Client: Which surface does my minibinder cover? The target is a YCII-related domain-containing protein from Intrasporangiaceae.

Target: MSTDRPPGAPARFDVRTVVYLRRGTNPPDLPEDESTALHHAHLAHLADLANRGIIVANGPLLDKSDETIRGMSIWSVDPVEARRLAEQDPAVRAGRFRVDVARWAVASGRIAFPEHAGPVGSEVAFEDL

Starting binder: MKNLTPKQRALYLKYYDLHDDIRDELEIAMAQAMPGLSEGEQAELKRAYRAFMRALHRKHRREVLAAP

Computed backbone of the complex, before any changes:
Amino acid sequence: MSTDRPPGAPARFDVRTVVYLRRGTNPPDLPEDESTALHHAHLAHLADLANRGIIVANGPLLDKSDETIRGMSIWSVDPVEARRLAEQDPAVRAGRFRVDVARWAVASGRIAFPEHAGPVGSEVAFEDL
Amino acid sequence: MKNLTPKQRALYLKYYDLHDDIRDELEIAMAQAMPGLSEGEQAELKRAYRAFMRALHRKHRREVLAAP
């Protein structure tokens, strides 16, 4: 078992699933009212997942250096399930967005989320990353 | 849009990203402004926002199609 850890590195991590939404490769050119309706359907999909405790935090990313990035969300399910659910989003199915999924390891205890029905994530020791 | 030249496609995507950025910023700003407004004032603000976005999309669509 390795015990070599850089000075100041956390002993343990909370691991969260993160989903990024990016502009689709070939985004649909929709009339304004259809684009608005698609955006509302997208927001309804996210709201449903938030009400079920699957999405624990969500919002647009602003002032980002990569122009294609639209938003980020933190999920309570593993990356495989998160991708499956994110790909059911009407905006993703229409090609408006594409999905990137990752795991984010943050020092244990640094971030707390509102209480909800499901688990938020997992805890992992530094040496098990 | 179909059959865009490479320059037209680059401009199309540039404006696509710009419009998304503007939407995000304005929706946040409007949400911060809505408390304290009457229902009529809120409706007026929403109408102005939509009219602005519609005009901007129309202008940029013309520029995309006019590019060589």

Consultant: It covers a patch of loops bordered by strands and a helix. The binder's first helix runs from the target's proline-rich loop around P27 and D29, past the target's R23, R70 and R96, to P60 and L62. Its second helix faces the target's D29 and E32. Every effect on binding that I describe comes from calculations on modelled structures, with no experiment behind it. Each mutant is compared with the reference, the best design so far.

Client: What does D17L do to the starting binder?

Consultant: It is predicted to diminish binding sharply. The first-helix aspartate forms a salt bridge with the target's R23, despite lying against the like-charged E67. With leucine, the binder cannot be placed reliably. A hydrophobic side chain probably suits this charged spot poorly.

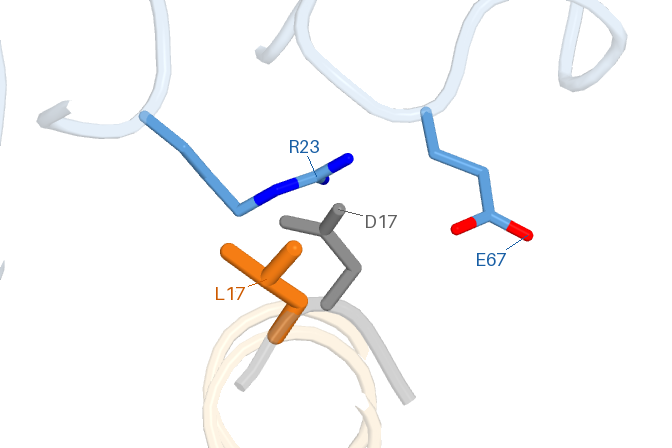
D17L beside target R23 and E67, with the old side chain gray, the new one orange and target residues blue. The close-ups each come from a single predicted structure, whose polar contacts are dashed; the text counts only contacts that most of the models share.

Client: And E27D, further along that helix?

Consultant: Predicted binding is essentially unchanged. The glutamate only grazes target H39, while the shorter aspartate rests against target H40 and hydrogen-bonds to it. The pose shifts: the binder's R23 gains target E32, S35 and T36, as its Y16, D17 and D20 each lose some packing. These changes seem to cancel, so we keep E27.

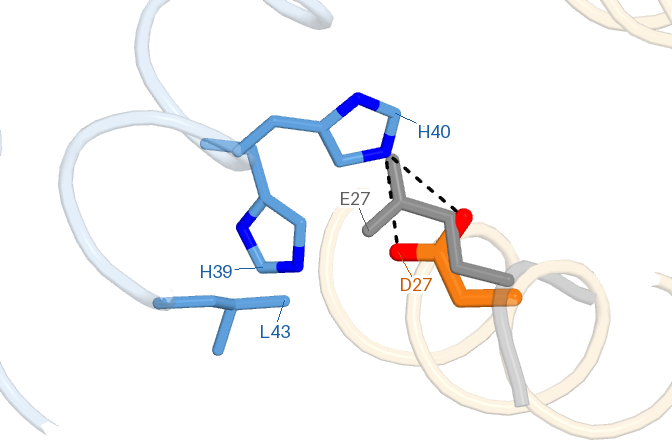
E27D with target H39, H40 and L43, the old binder overlaid on the new pose.

Client: What about M1L, at the N-terminus?

Consultant: This mutant is a better predicted binder and becomes the reference. Methionine lies against target D29 and hydrogen-bonds to it through the backbone. Leucine keeps only the hydrogen bond, so the contacts do not explain the gain.

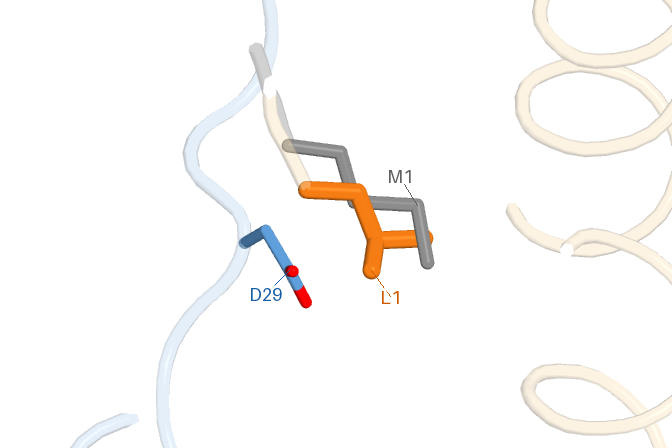
M1L next to target D29.

Client: Suppose we combine L13I, D21Q and I28W in the first helix.

Consultant: Together they are predicted to diminish binding greatly, and no dependable pose emerges. In the reference, L13 nestles against target R23 and P27, D21 pairs with target K64 and R70, and I28 touches target L62. Altered branching, lost charge or added bulk could each matter, and this mutant cannot separate them.

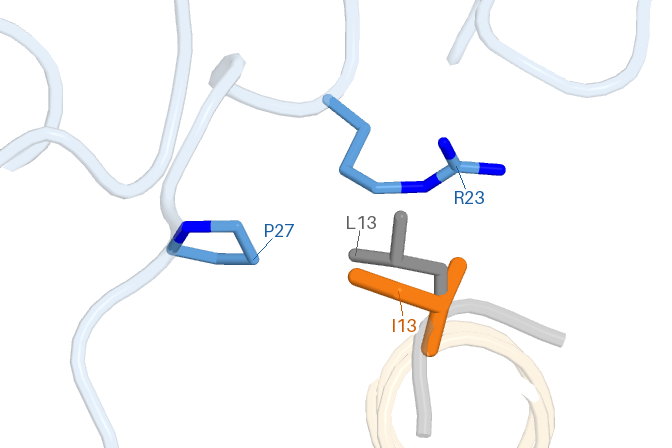
L13I with target R23 and P27.

Client: How does Y12W fare?

Consultant: It is a far poorer predicted binder. This first-helix tyrosine lies against target D29 and hydrogen-bonds to the backbone of target P27. Tryptophan touches both but loses the bond, and the binder's E25 parts from target L62. The loop appears to need a well-placed hydrogen-bond donor more than a larger ring.

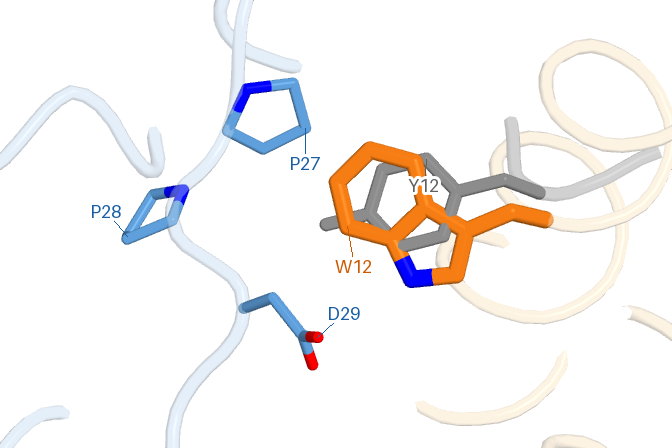
Y12W beside target P27, P28 and D29.

Client: Back at the N-terminus, what does L1Y do?

Consultant: Predicted binding falls steeply. Tyrosine leans on target D29 but gives up the backbone hydrogen bond that both methionine and leucine make. The binder's Y16 also loses its bond to the backbone of target P28, and E25 loses target L62, although D17 gains packing against target R23. The ring may disturb how the binder sits along the loop.

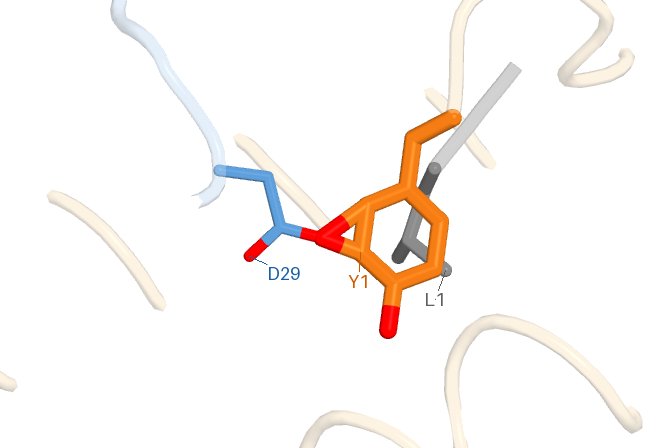
L1Y next to target D29.

Client: And I28L, late in the first helix?

Consultant: That is predicted to diminish binding. Isoleucine touches target L62, whereas leucine finds no lasting partner. The binder's E25 loses L62 too, while D17 gains packing against target R23. In this background, the new shape seems to loosen the hold on that hydrophobic patch.

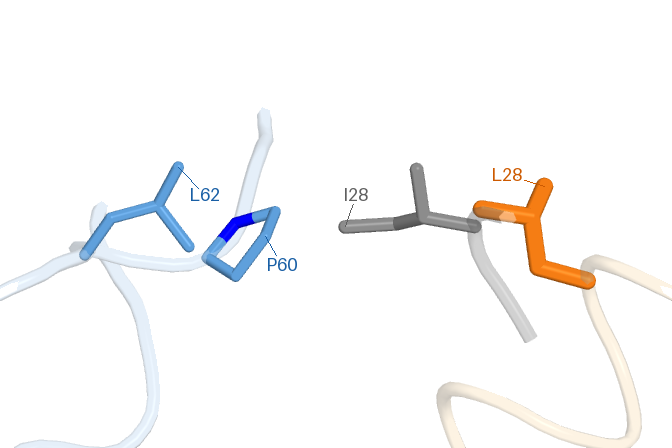
I28L with target P60 and L62.

Client: What happens with R9N, L13M and R54Q together?

Consultant: The mutant is a much poorer predicted binder, with no trustworthy placement. In the reference, R9 hydrogen-bonds to target N26 and the backbone of T25, L13 sits against target R23 and P27, and R54 of the second helix contacts target E32. Shorter side chains may fall short of these partners, but no single replacement can be blamed.

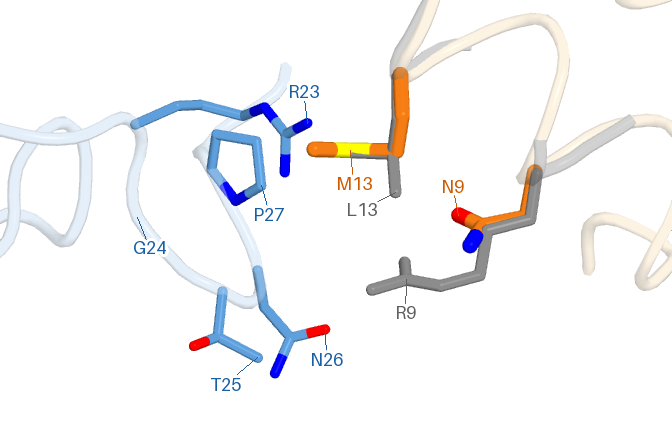
R9N and L13M with target R23, G24, T25, N26 and P27, the mutant overlaid on the reference pose.

Client: What about R61E in the second helix?

Consultant: It is predicted to diminish binding severely. Arginine forms a salt bridge with target D29, and with glutamate the pose becomes uncertain. Reversing the charge presumably turns attraction into repulsion.

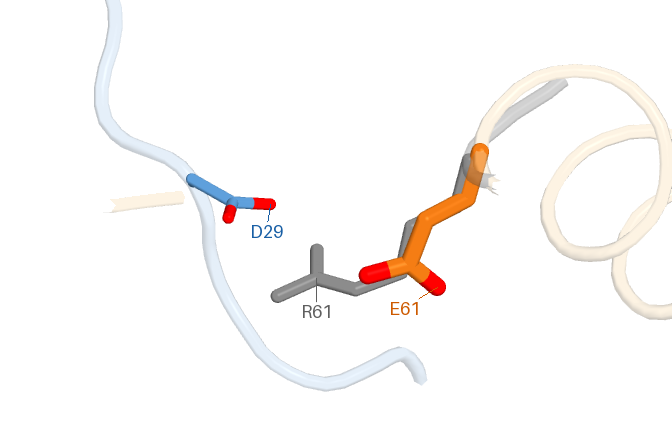
R61E near target D29, the mutant overlaid on the reference pose.

Client: And E25R in the first helix?

Consultant: This replacement is predicted to boost binding, and it joins L1 in the reference. Glutamate touches target L62 but sits near the like-charged D63. Arginine keeps the L62 contact and forms a salt bridge with D63, which likely explains the gain. Elsewhere, the binder's D17 takes over from D21 in pairing with target R70, its R23 hydrogen-bonds to target H39, and its Y16 loses packing against target R23 and R96.

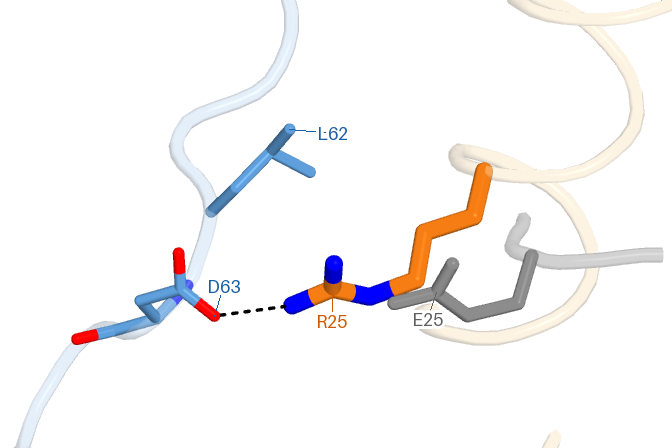
E25R with target L62 and D63.

Client: How does I28L behave in this reference?

Consultant: Predicted binding now holds about level. Both isoleucine and leucine touch target P60 and L62, though in the mutant the binder's D17 comes near the like-charged target E67. The effect of this replacement seems to depend on its neighbors, perhaps on R25. We retain I28.

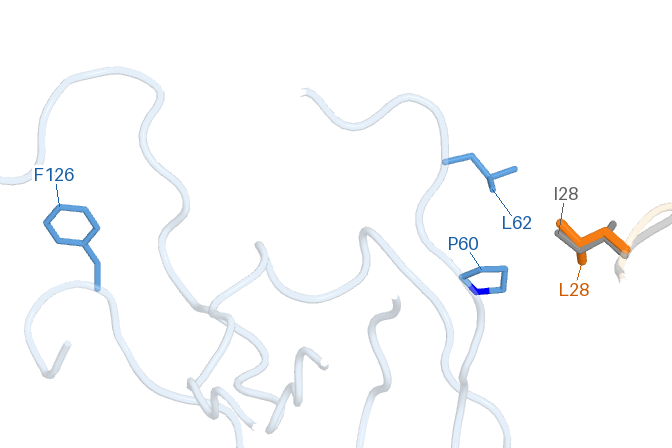
I28L among target P60, L62 and F126.

Client: Consider H19Y and I22T in the first helix, with R58D in the second.

Consultant: That combination is a better predicted binder, and all three carry forward. None of the old side chains has a lasting target contact, and of the new ones only Y19 even brushes the target, at E32. The gains lie elsewhere: L1 settles against target D29, Y16 regains target R96, and the binder's H57 hydrogen-bonds to the backbone of target L30. The effect may be indirect, and no one replacement can take the credit.

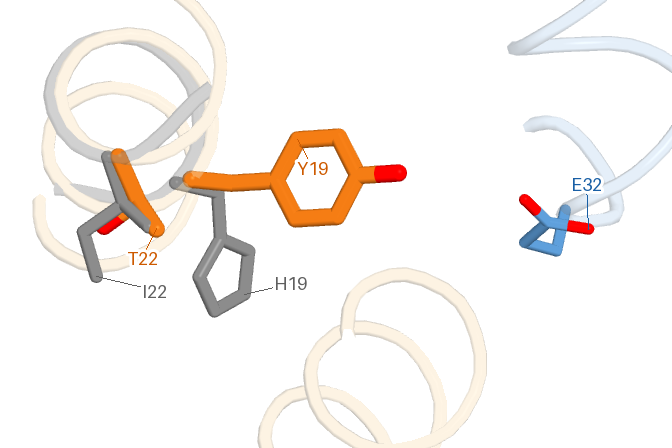
H19Y and I22T with target E32.

Client: What does R25Q do?

Consultant: It makes a poorer predicted binder. Arginine touches target L62 and pairs with D63, and glutamine holds neither. Given the earlier glutamate, this suggests that the position benefits from reach and positive charge, beyond simply avoiding a negative one.

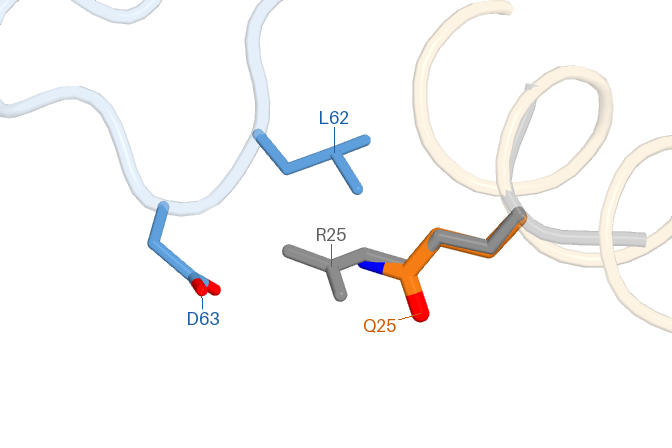
R25Q with target L62 and D63.

Client: And D20N, midway along the first helix?

Consultant: It is predicted to diminish binding. Aspartate forms salt bridges with target R70 and R96, while asparagine merely skims R70. The binder's Y16 also loses target R96 and its bond to the P28 backbone, although E27 gains contact with target H39. The two side chains are nearly the same size, so charge is probably what counts.

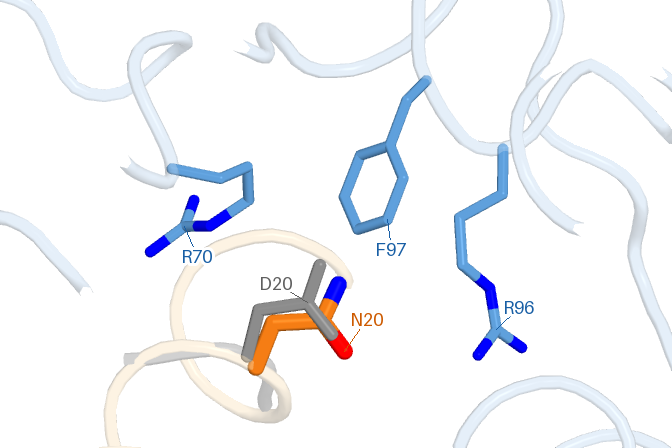
D20N with target R70, R96 and F97.

Client: How about R9F, early in that helix?

Consultant: Predicted binding drops. Arginine hydrogen-bonds to target N26, whereas phenylalanine has no side-chain donor and makes only glancing contact with T25 and N26. The binder's Y12 gains packing against target P27, apparently too little to compensate.

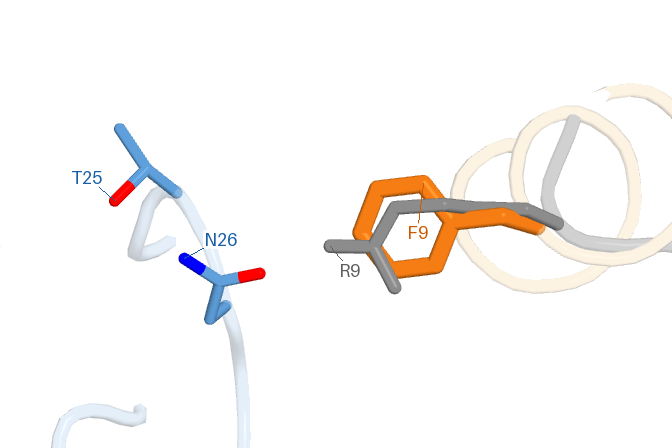
R9F beside target T25 and N26.

Client: What does D21W do?

Consultant: This mutant is a poorer predicted binder. Aspartate forms a salt bridge with target K64, and tryptophan makes no stable contact despite its size. Losing the charge pair is the likely cost.

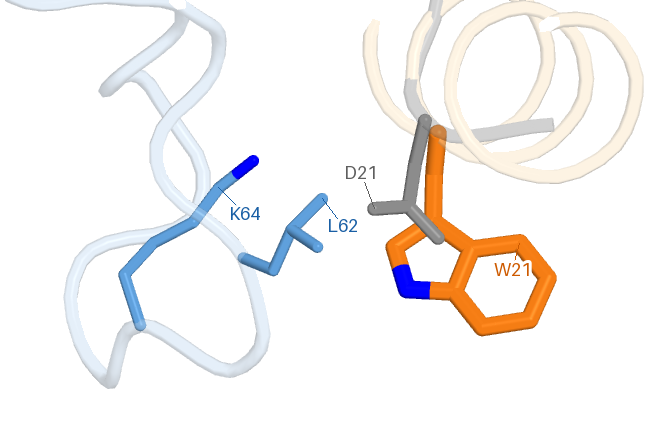
D21W with target L62 and K64.

Client: And I28V?

Consultant: It leaves predicted binding much the same. The smaller valine keeps target P60 but lets go of L62, a loss this background seems to tolerate. I28 stays.

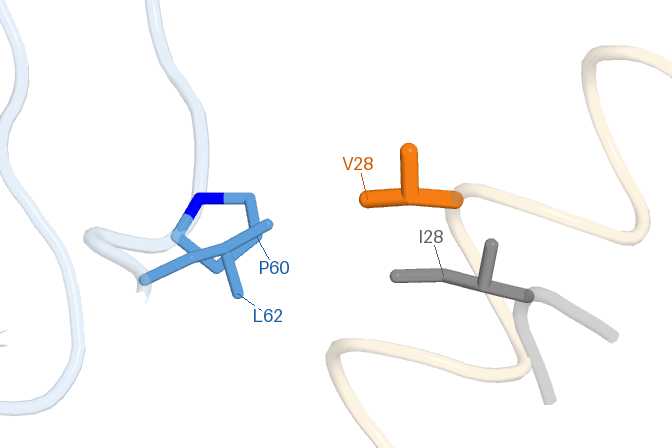
I28V with target P60 and L62.

Client: Which design is best overall?

Consultant: The reference carrying M1L, H19Y, I22T, E25R and R58D. It is a far better predicted binder than the start, and its interface is modelled with confidence.

Final binder: LKNLTPKQRALYLKYYDLYDDTRDRLEIAMAQAMPGLSEGEQAELKRAYRAFMRALHDKHRREVLAAP

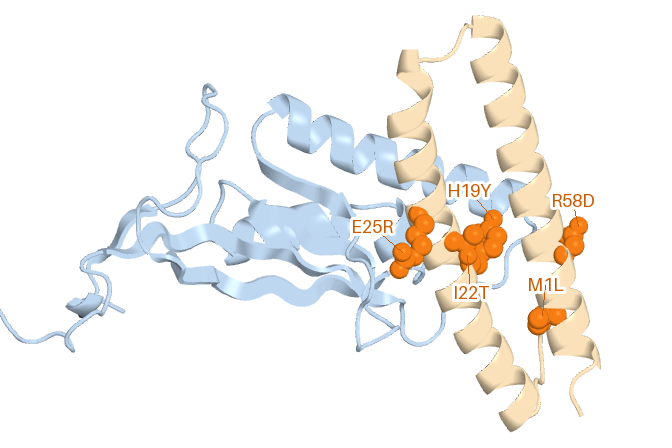
The final complex, with the target pale blue, the binder pale orange and side chains that differ from the start as orange spheres.

Client: So what does this target want from a binder?

Consultant: The predictions favor matched charges. The binder's aspartates at 17, 20 and 21 meet the target's R23, R70, R96 and K64, while its arginines at 25 and 61 meet target D63 and D29. Along the proline-rich loop, they favor hydrogen bonds from the binder's R9, Y12 and the backbone of L1. Binder position 28 suits a modest aliphatic side chain against target P60 and L62, with isoleucine the most consistent choice. The binder's L13, Y16, R54 and H57 also line the interface, though none is varied alone here.

The predictions argue against neutralizing or reversing those paired charges, putting an acid beside target D63, or placing phenylalanine at binder position 9, tryptophan at 12 or 21, or tyrosine at 1.